A phenylalanine set in a helix marks one end of the binding site on the target, a STAS domain-containing protein from an unclassified Streptomyces. From there, a mix of nonpolar and polar helical residues leads to loops carrying an aspartate, a threonine and a second phenylalanine.

Target sequence: MGEATWVRTLPDLDGTRVIVCSGELDTATAGPLREALKAAELDGVDKTVVDLASVTFADSSLLNTLVQAHRRQRLVVVGPYHPQLSRLFQVTGTDIFFDPMRD

Starting sequence of the 68-residue minibinder: SSMTDEQLFIILGRMIAPQEARIEEAKAEGTASPSQLRALQKDLDKLQRDHEEQAEELRRERRRRGRQ

Here is the predicted structure of the unmutated complex.
Amino acid sequence: MGEATWVRTLPDLDGTRVIVCSGELDTATAGPLREALKAAELDGVDKTVVDLASVTFADSSLLNTLVQAHRRQRLVVVGPYHPQLSRLFQVTGTDIFFDPMRD
Amino acid sequence: SSMTDEQLFIILGRMIAPQEARIEEAKAEGTASPSQLRALQKDLDKLQRDHEEQAEELRRERRRRGRQ
């Protein structure tokens, strides 16, 4: 495990807030993501983007965080996704919402 | 596309088994400390609670529609 886990919020652009995540996102490491999603909701941004392209693992509890945020704000989750994450989306049925490139 | 209350119920239910499997794997391999196992269990408890709360919401909605 040489890769650092982090979450970073980029400056807003045209009402869009981008939250970039890297590494393994689970209960121990997802606090900053939950905080960033809550801040975007409270700030009333037009769209929140969560970039998971550098994420190598996420668990069901973190996926629930994304699901609840999706219902509370305009949320777009983007990849490309690590295979583990694509599989989690598929088995839960969340790929309909979080994998928009699957035309 | 927006997620319906029915879709949310199904999705939350499907999250439970992968989390249960994660806990059992961590126990079997000895890869997690007691505090990490407690955190994983707390997450499972939250998923189960969220799933049951959604089940209750759907039951309330069905009762309202059934009165139509």
């Amino acid at each position: 495990m040489g890769e650092a886990t982090w979450v970073r919020t980029l400056p807003d652009l045209d009402g869009t807030r981008v939250i970039v995540c890297s590494g393994e996102l689970d209960t121990a490491t997802a606090g900053p993501l939950r905080e960033a999603l809550k801040a975007a909701e409270l700030d009333g941004v037009d769209k929140t983007v969560v970039d998971l392209a550098s994420v190598t693992f996420a668990d069901s509890s973190l996926l629930n965080t994304l699901v609840q945020a999706h219902r509370r704000q305009r949320l777009v989750v983007v990849g490309p996704y690590h295979p583990q994450l694509s599989r989690l989306f598929q088995v839960t049925g969340t790929d309909i919402f979080f994998d928009p490139m699957r035309d | 596309s927006s997620m319906t209350d029915e879709q949310l119920f199904i999705i939350l239910g499907r999250m439970i088994a992968p989390q249960e499997a994660r806990i059992e794997e961590a126990k079997a391999e000895g890869t997690a400390s007691p505090s990490q196992l407690r955190a994983l269990q707390k997450d499972l408890d939250k998923l189960q609670r969220d799933h049951e709360e959604q089940a209750e919401e759907l039951r309330r909605e069905r009762r309202r529609r059934g009165r139509q």

However plausible, the structures and binding effects described here are computed, not measured.

In the starting design, binder Met3 lies in the N-terminal loop against target Phe97. The binder's first helix presents Leu8, Ile11 and Met15 between salt bridges from Asp5 and Arg22, and its second helix adds Asp43, Leu47 and Asp50. All changes are in the binder. Each mutant is made from and compared with the reference, the best design so far, and its changes carry forward only if it replaces that reference.

## Mutant 1: positions 7 and 39

Changing glutamine 7 to arginine and alanine 39 to arginine ranks far lower than the starting design. Binder Gln7, in the first helix, rests on target Phe97, while Ala39, in the second, only grazes target Thr27. The mutant cannot be placed reliably on the target, so neither arginine can be singled out as the cause.

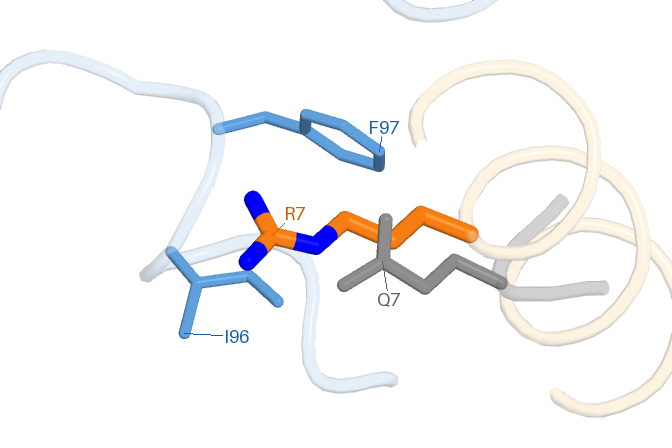
Glutamine 7 to arginine, with the old side chain gray, the new one orange, and target Ile96 and Phe97 blue. Only one of the repeated predictions is pictured each time, with dashes for its possible hydrogen bonds; the text goes by what most predictions agree on, which may be fewer bonds.

## Mutant 2: position 18

With proline 18 changed to valine, predicted binding is improved, and this mutant becomes the reference. Pro18 just reaches target Ser60, whereas Val18 also brushes Leu88, Val91 and Thr92. The gain may come from these light contacts or from a more regular first helix, since proline lacks the backbone NH needed for helical hydrogen bonding.

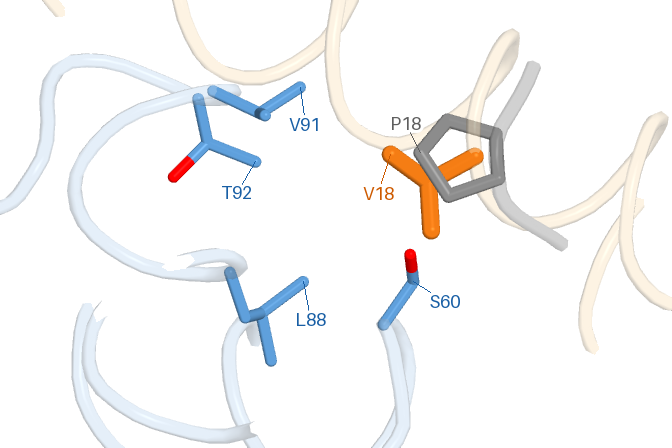
Proline 18 to valine, near target Ser60, Leu88, Val91 and Thr92.

## Mutant 3: position 18

Changing valine 18 to lysine makes predicted affinity fall sharply. Lys18 lies against target Leu88 in place of valine's several light contacts, and binder Arg22 no longer rests on target Phe57. A charged group is probably costly beside this largely nonpolar patch. Val18 stays.

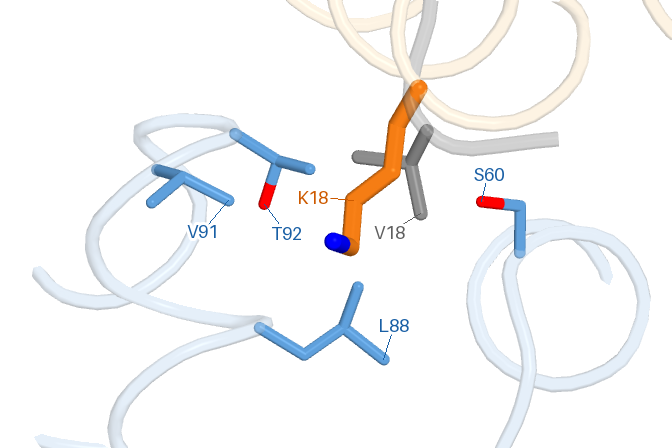
Valine 18 to lysine, with target Ser60, Leu88, Val91 and Thr92.

## Mutant 4: position 8

The change of leucine 8 to tyrosine leaves predicted binding essentially unchanged. From the first helix, Tyr8 keeps leucine's contact with target Arg71, reaches Val67 and forms a hydrogen bond to Gln68. Binder Met15 meanwhile loses its contact with target Val67, which may offset those additions. The reference keeps Leu8.

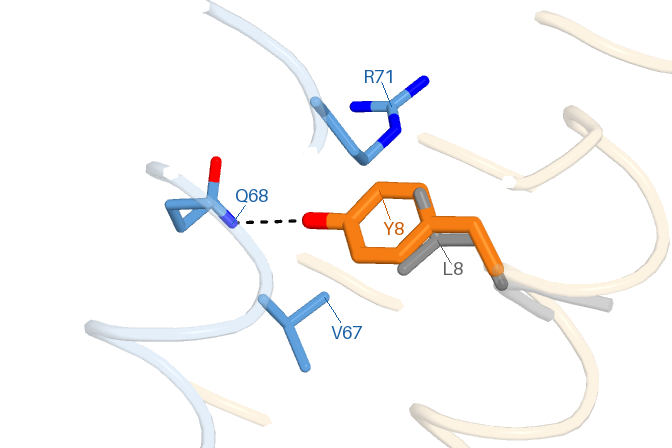
Leucine 8 to tyrosine, beside target Val67, Gln68 and Arg71.

## Mutant 5: positions 3 and 14

Together, methionine 3 to phenylalanine and arginine 14 to glutamine are predicted to be severely damaging. Phe3 still meets target Val67, His70 and Phe97 but lacks the backbone hydrogen bond to Arg71. In the first helix, Gln14 touches target Thr92 as arginine does. The rigid ring, the lost bond or the removed charge could each matter, and this pair does not separate them.

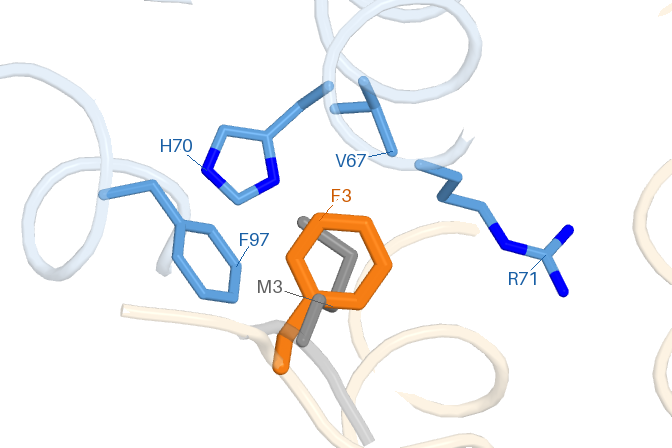
Methionine 3 to phenylalanine, among target Val67, His70, Arg71 and Phe97.

## Mutant 6: position 15

When methionine 15 is changed to leucine, predicted affinity rises, giving a new reference with Leu15 and Val18. At the centre of the interface, Leu15 preserves the backbone hydrogen bond to target Ser60 and the contacts with Leu63 and Asn64, and exchanges Val67 for packing against Ser60 and Thr92. Binder Arg22 loses its packing contact with target Asp59. Leucine is branched and less flexible than methionine, so it may fill this space at a smaller cost in mobility.

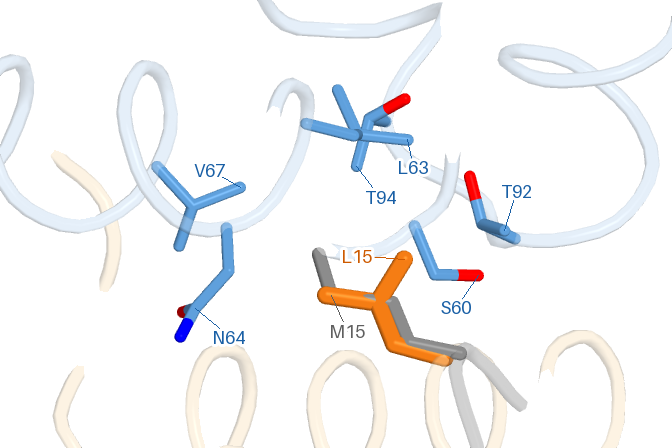
Methionine 15 to leucine, with target Ser60, Leu63, Asn64, Val67, Thr92 and Thr94.

## Mutant 7: positions 3 and 15

Combining methionine 3 to isoleucine with leucine 15 to glutamine gives much weaker predicted binding. Ile3 reproduces methionine's contacts. Gln15 hydrogen bonds to the backbone of target Ser60, but of leucine's packing partners it retains only Leu63. Other contacts rearrange, with binder Gln7 replacing Ile11 against target Phe97. A polar amide at the centre is the likelier cause, although the pair alone cannot establish that.

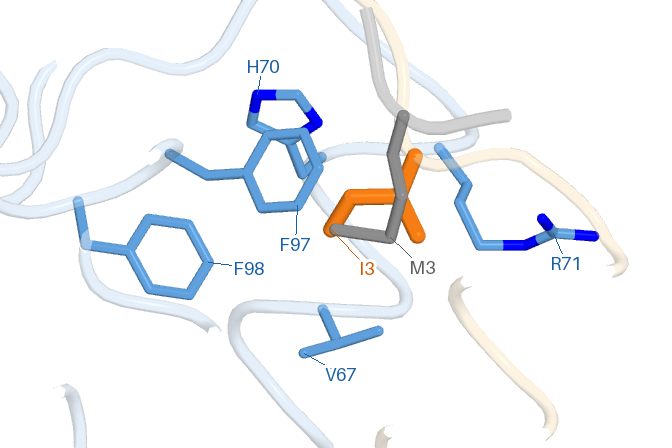
Methionine 3 to isoleucine, with target Val67, His70, Arg71, Phe97 and Phe98.

## Mutant 8: position 15

Changing leucine 15 to lysine greatly reduces predicted binding. The contacts with target Ser60, Leu63, Asn64 and Thr92 disappear, Lys15 finds no consistent partner, and the binder sits differently on the target. The cost of burying a charge probably disfavors the original arrangement.

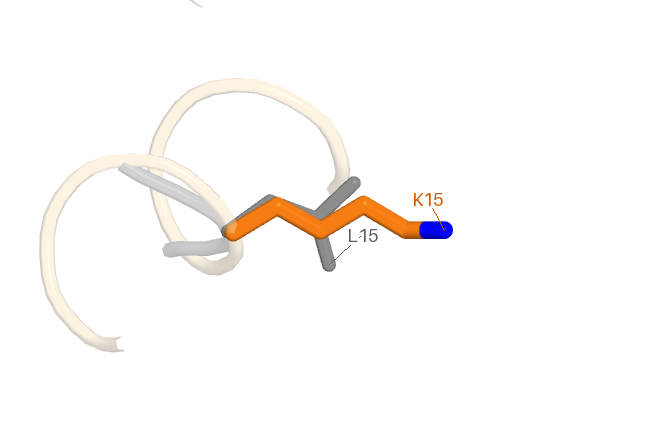
Leucine 15 to lysine, with the old binder laid onto the new pose and no target residue close enough to draw.

## Mutant 9: position 15

The leucine 15 to phenylalanine mutant ranks lower than the reference. Phe15 keeps all of leucine's contacts and extends to target Val67 and Thr94, while binder Met3 loses contact with target His70. The ring has suitable nonpolar chemistry but may be too bulky to fit without disturbing its surroundings. A wider set of contacts need not mean a better fit.

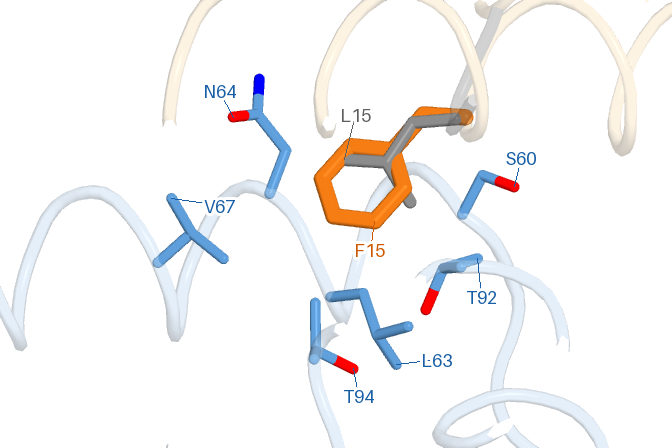
Leucine 15 to phenylalanine, among target Ser60, Leu63, Asn64, Val67, Thr92 and Thr94.

## Mutant 10: position 3

On its own, methionine 3 to isoleucine is predicted to be tolerated, with no clear gain, and the reference keeps Met3. Ile3 holds the same contacts with target Val67, His70, Arg71 and Phe97. Binder Thr4 gains a backbone hydrogen bond to target Arg71, while binder Ser1 and Ile11 lose their links to target His70 and Phe97, respectively. This neutral result points to Gln15 as the liability in mutant 7.

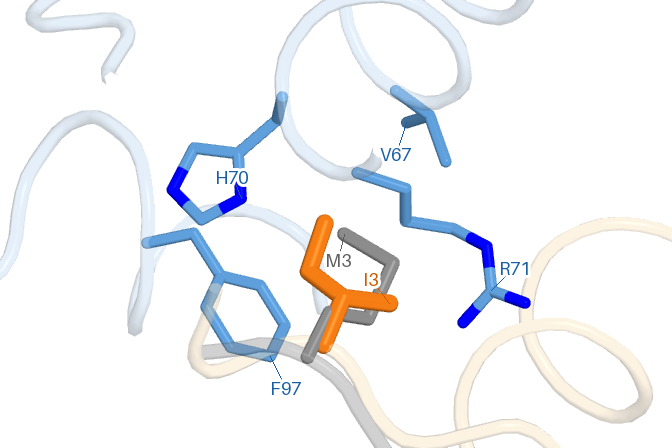
Methionine 3 to isoleucine, beside target Val67, His70, Arg71 and Phe97.

## Mutant 11: position 1

With serine 1 changed to methionine, the design ranks about level with the reference. Met1 retains the backbone hydrogen bond to target His70 and adds nonpolar contacts with Ile96 and Phe97. Chain ends tend to be mobile, which may limit the value of packing there. Ser1 remains.

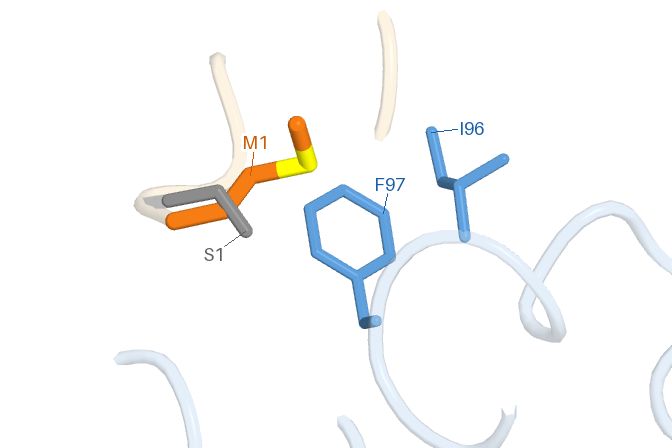
Serine 1 to methionine, near target Ile96 and Phe97.

## Mutant 12: position 3

Changing methionine 3 to lysine causes a steep fall in predicted affinity. Methionine nestles among target Val67, His70, Arg71 and Phe97, but Lys3 makes no lasting contact. Binder Ser1 also loses its hydrogen bond to target His70, and binder Asp5 its salt bridge with target Arg71. A partly nonpolar surface bordered by arginine is likely a poor home for another positive charge.

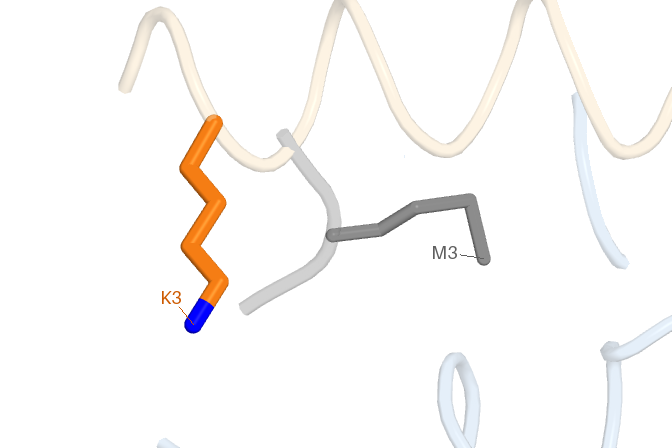
Methionine 3 to lysine, with the old binder superimposed on the new pose and no target residue near enough to show.

## Mutant 13: position 43

After the change of aspartate 43 to threonine, predicted binding is weaker. In the second helix, Asp43 hydrogen bonds to target Thr27 and lies against Thr27 and Ser61, close to the like-charged Asp59. Thr43 removes that apparent repulsion and keeps the hydrogen bond and the Ser61 contact, losing only the packing against Thr27. The contacts do not clearly explain the decline.

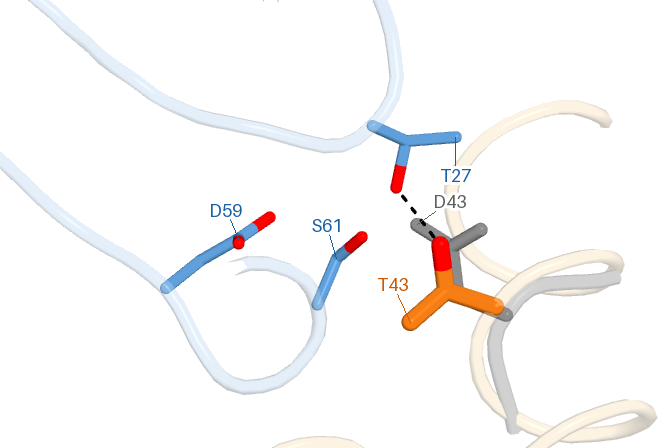
Aspartate 43 to threonine, with target Thr27, Asp59 and Ser61.

## Mutant 14: position 15

As a single change, leucine 15 to glutamine ranks far lower. The binder adopts another orientation, and Gln15 has no stable contact to replace those of leucine around target Leu63. Glutamine is close to leucine in size, so polarity is the probable problem. This change would be enough to account for the result of mutant 7.

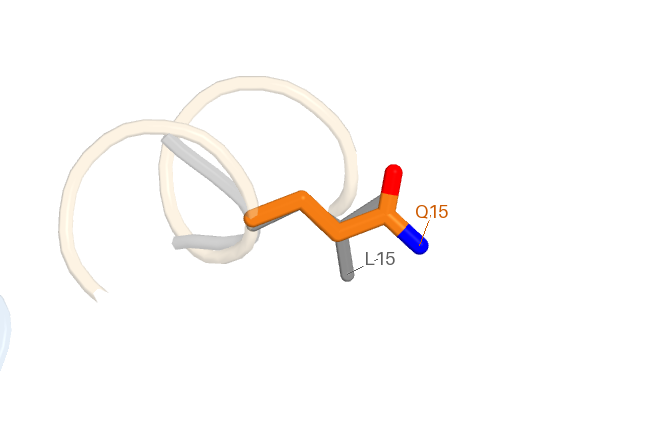
Leucine 15 to glutamine, with the old binder laid onto the new pose and no target residue within drawing range.

## Mutant 15: position 43

Changing aspartate 43 to alanine is predicted to be damaging. Ala43 still touches target Thr27, but its methyl group cannot form the hydrogen bond and no longer meets Ser61. Those losses appear to outweigh any relief from removing the charge near target Asp59.

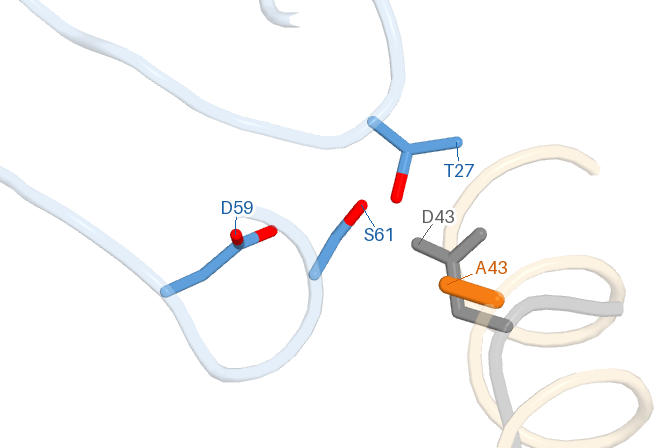
Aspartate 43 to alanine, beside target Thr27, Asp59 and Ser61.

## Mutant 16: position 15

With leucine 15 changed to tyrosine, predicted binding is sharply reduced. No dependable arrangement of the complex emerges, so the new contacts are unknown. Tyrosine adds a hydroxyl to the ring already disfavored in mutant 9, and may be both too large and too polar for leucine's place beside target Leu63.

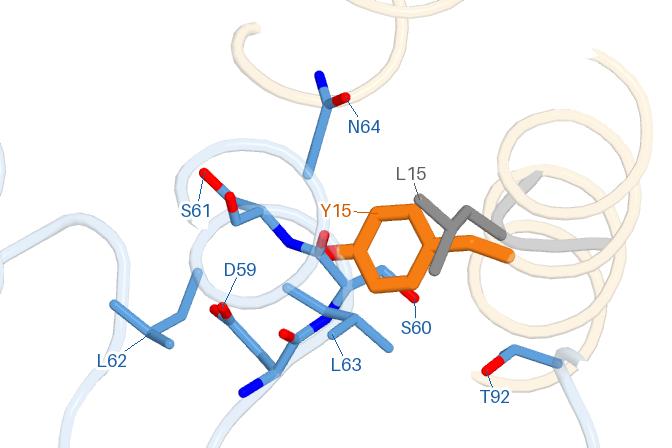
Leucine 15 to tyrosine, with the mutant laid onto the earlier pose beside target Asp59, Ser60, Ser61, Leu62, Leu63, Asn64 and Thr92.

## Mutant 17: positions 3 and 8

Pairing methionine 3 to isoleucine with leucine 8 to tyrosine gives stronger predicted binding, and both changes enter the reference. Ile3 keeps the packing against target Val67, His70, Arg71 and Phe97, though not the backbone hydrogen bond to Arg71. Tyr8 lies along target Val67 and Arg71 and hydrogen bonds to Asn64 and Gln68, which leucine's side chain cannot do. Binder Asp50 gains a hydrogen bond to target Gln68, while binder Ser1 and Ile11 lose their links to target His70 and Phe97.

Each change is neutral alone, although Tyr8 was tried before Leu15 was in place. The benefit therefore seems to depend on context, perhaps because the neighboring changes let tyrosine join a polar network around the two target amides.

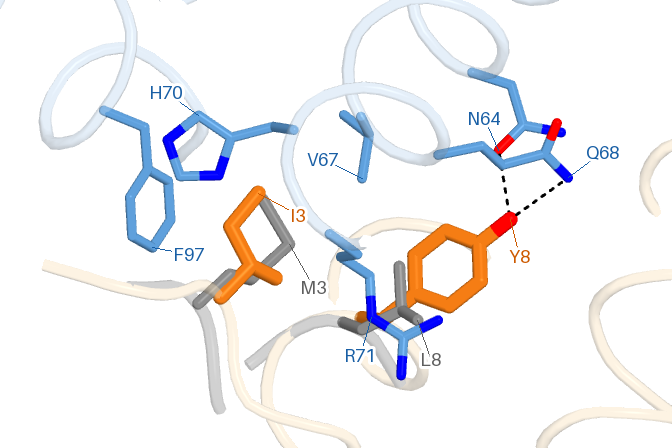
Methionine 3 to isoleucine and leucine 8 to tyrosine, with target Asn64, Val67, Gln68, His70, Arg71 and Phe97.

## Mutant 18: position 22

When arginine 22 is changed to asparagine, predicted affinity falls. Arg22 reaches from the first helix to lie against target Phe57 and form a salt bridge with Asp59. Asn22 sustains neither interaction, presumably because it lacks both the length and the charge.

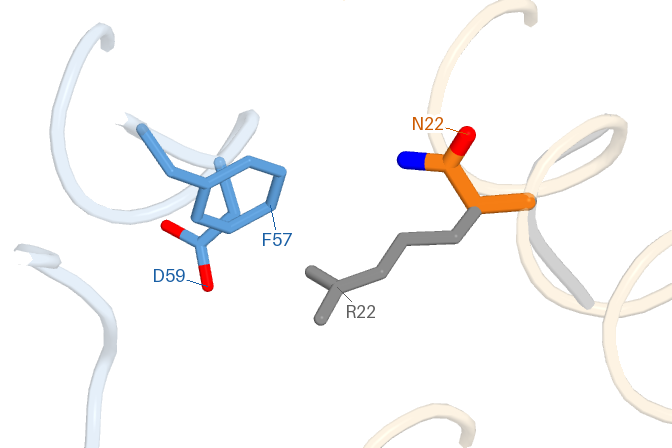
Arginine 22 to asparagine, near target Phe57 and Asp59.

## Mutant 19: position 43

The aspartate 43 to glycine mutant ranks lower. Gly43 only skims target Thr27, without aspartate's hydrogen bond or close packing, and a new hydrogen bond from binder Arg14 to the backbone of target Thr92 does not compensate. Glycine may also loosen the helix. Among the residues tried here, only aspartate both bonds to and rests against Thr27, which may be why it is preferred.

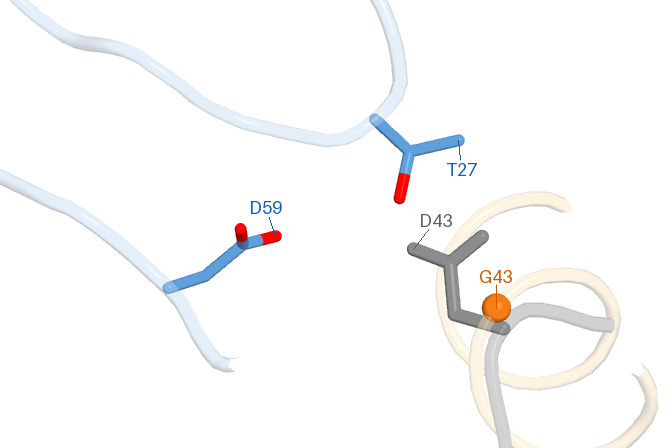
Aspartate 43 to glycine, with target Thr27 and Asp59.

## The resulting design

Mutant 17 is the best design overall. It carries Ile3, Tyr8, Leu15 and Val18, ranks far higher than the starting design, and has a confidently predicted interface.

Final sequence: SSITDEQYFIILGRLIAVQEARIEEAKAEGTASPSQLRALQKDLDKLQRDHEEQAEELRRERRRRGRQ

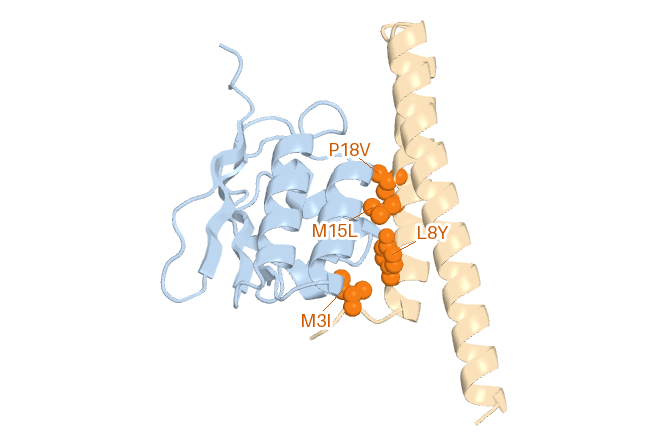
The whole final complex, with the target pale blue, the binder pale orange and the side chains that differ from the start as orange spheres.

## What the predictions favor

The predictions favor aliphatic side chains of moderate size on the target's nonpolar surfaces. Binder position 15, facing target Leu63 and Thr92, does best with leucine. Methionine and phenylalanine rank lower, and glutamine, lysine and tyrosine far lower. Position 3 accepts methionine or isoleucine against target Val67 and Phe97, and position 18 prefers valine, which rests on target Leu88 in the final design, to proline or lysine. Binder Ile11, Arg14 and Leu47 add packing, but their individual contributions are untested.

Around this core, the predictions favor well-matched polar partners. Binder Tyr8, in the company of Ile3 and Leu15, joins Asp50 in hydrogen bonding to target Asn64 and Gln68, and binder Asp5 pairs with target Arg71. Position 22 is better served by a long, positive arginine than by asparagine at target Phe57 and Asp59. Position 43 favors aspartate against target Thr27, despite the nearby like charge. The changes to avoid are lysine at binder positions 3, 15 or 18, polar or aromatic side chains at 15, and smaller neutral replacements for Arg22 or Asp43.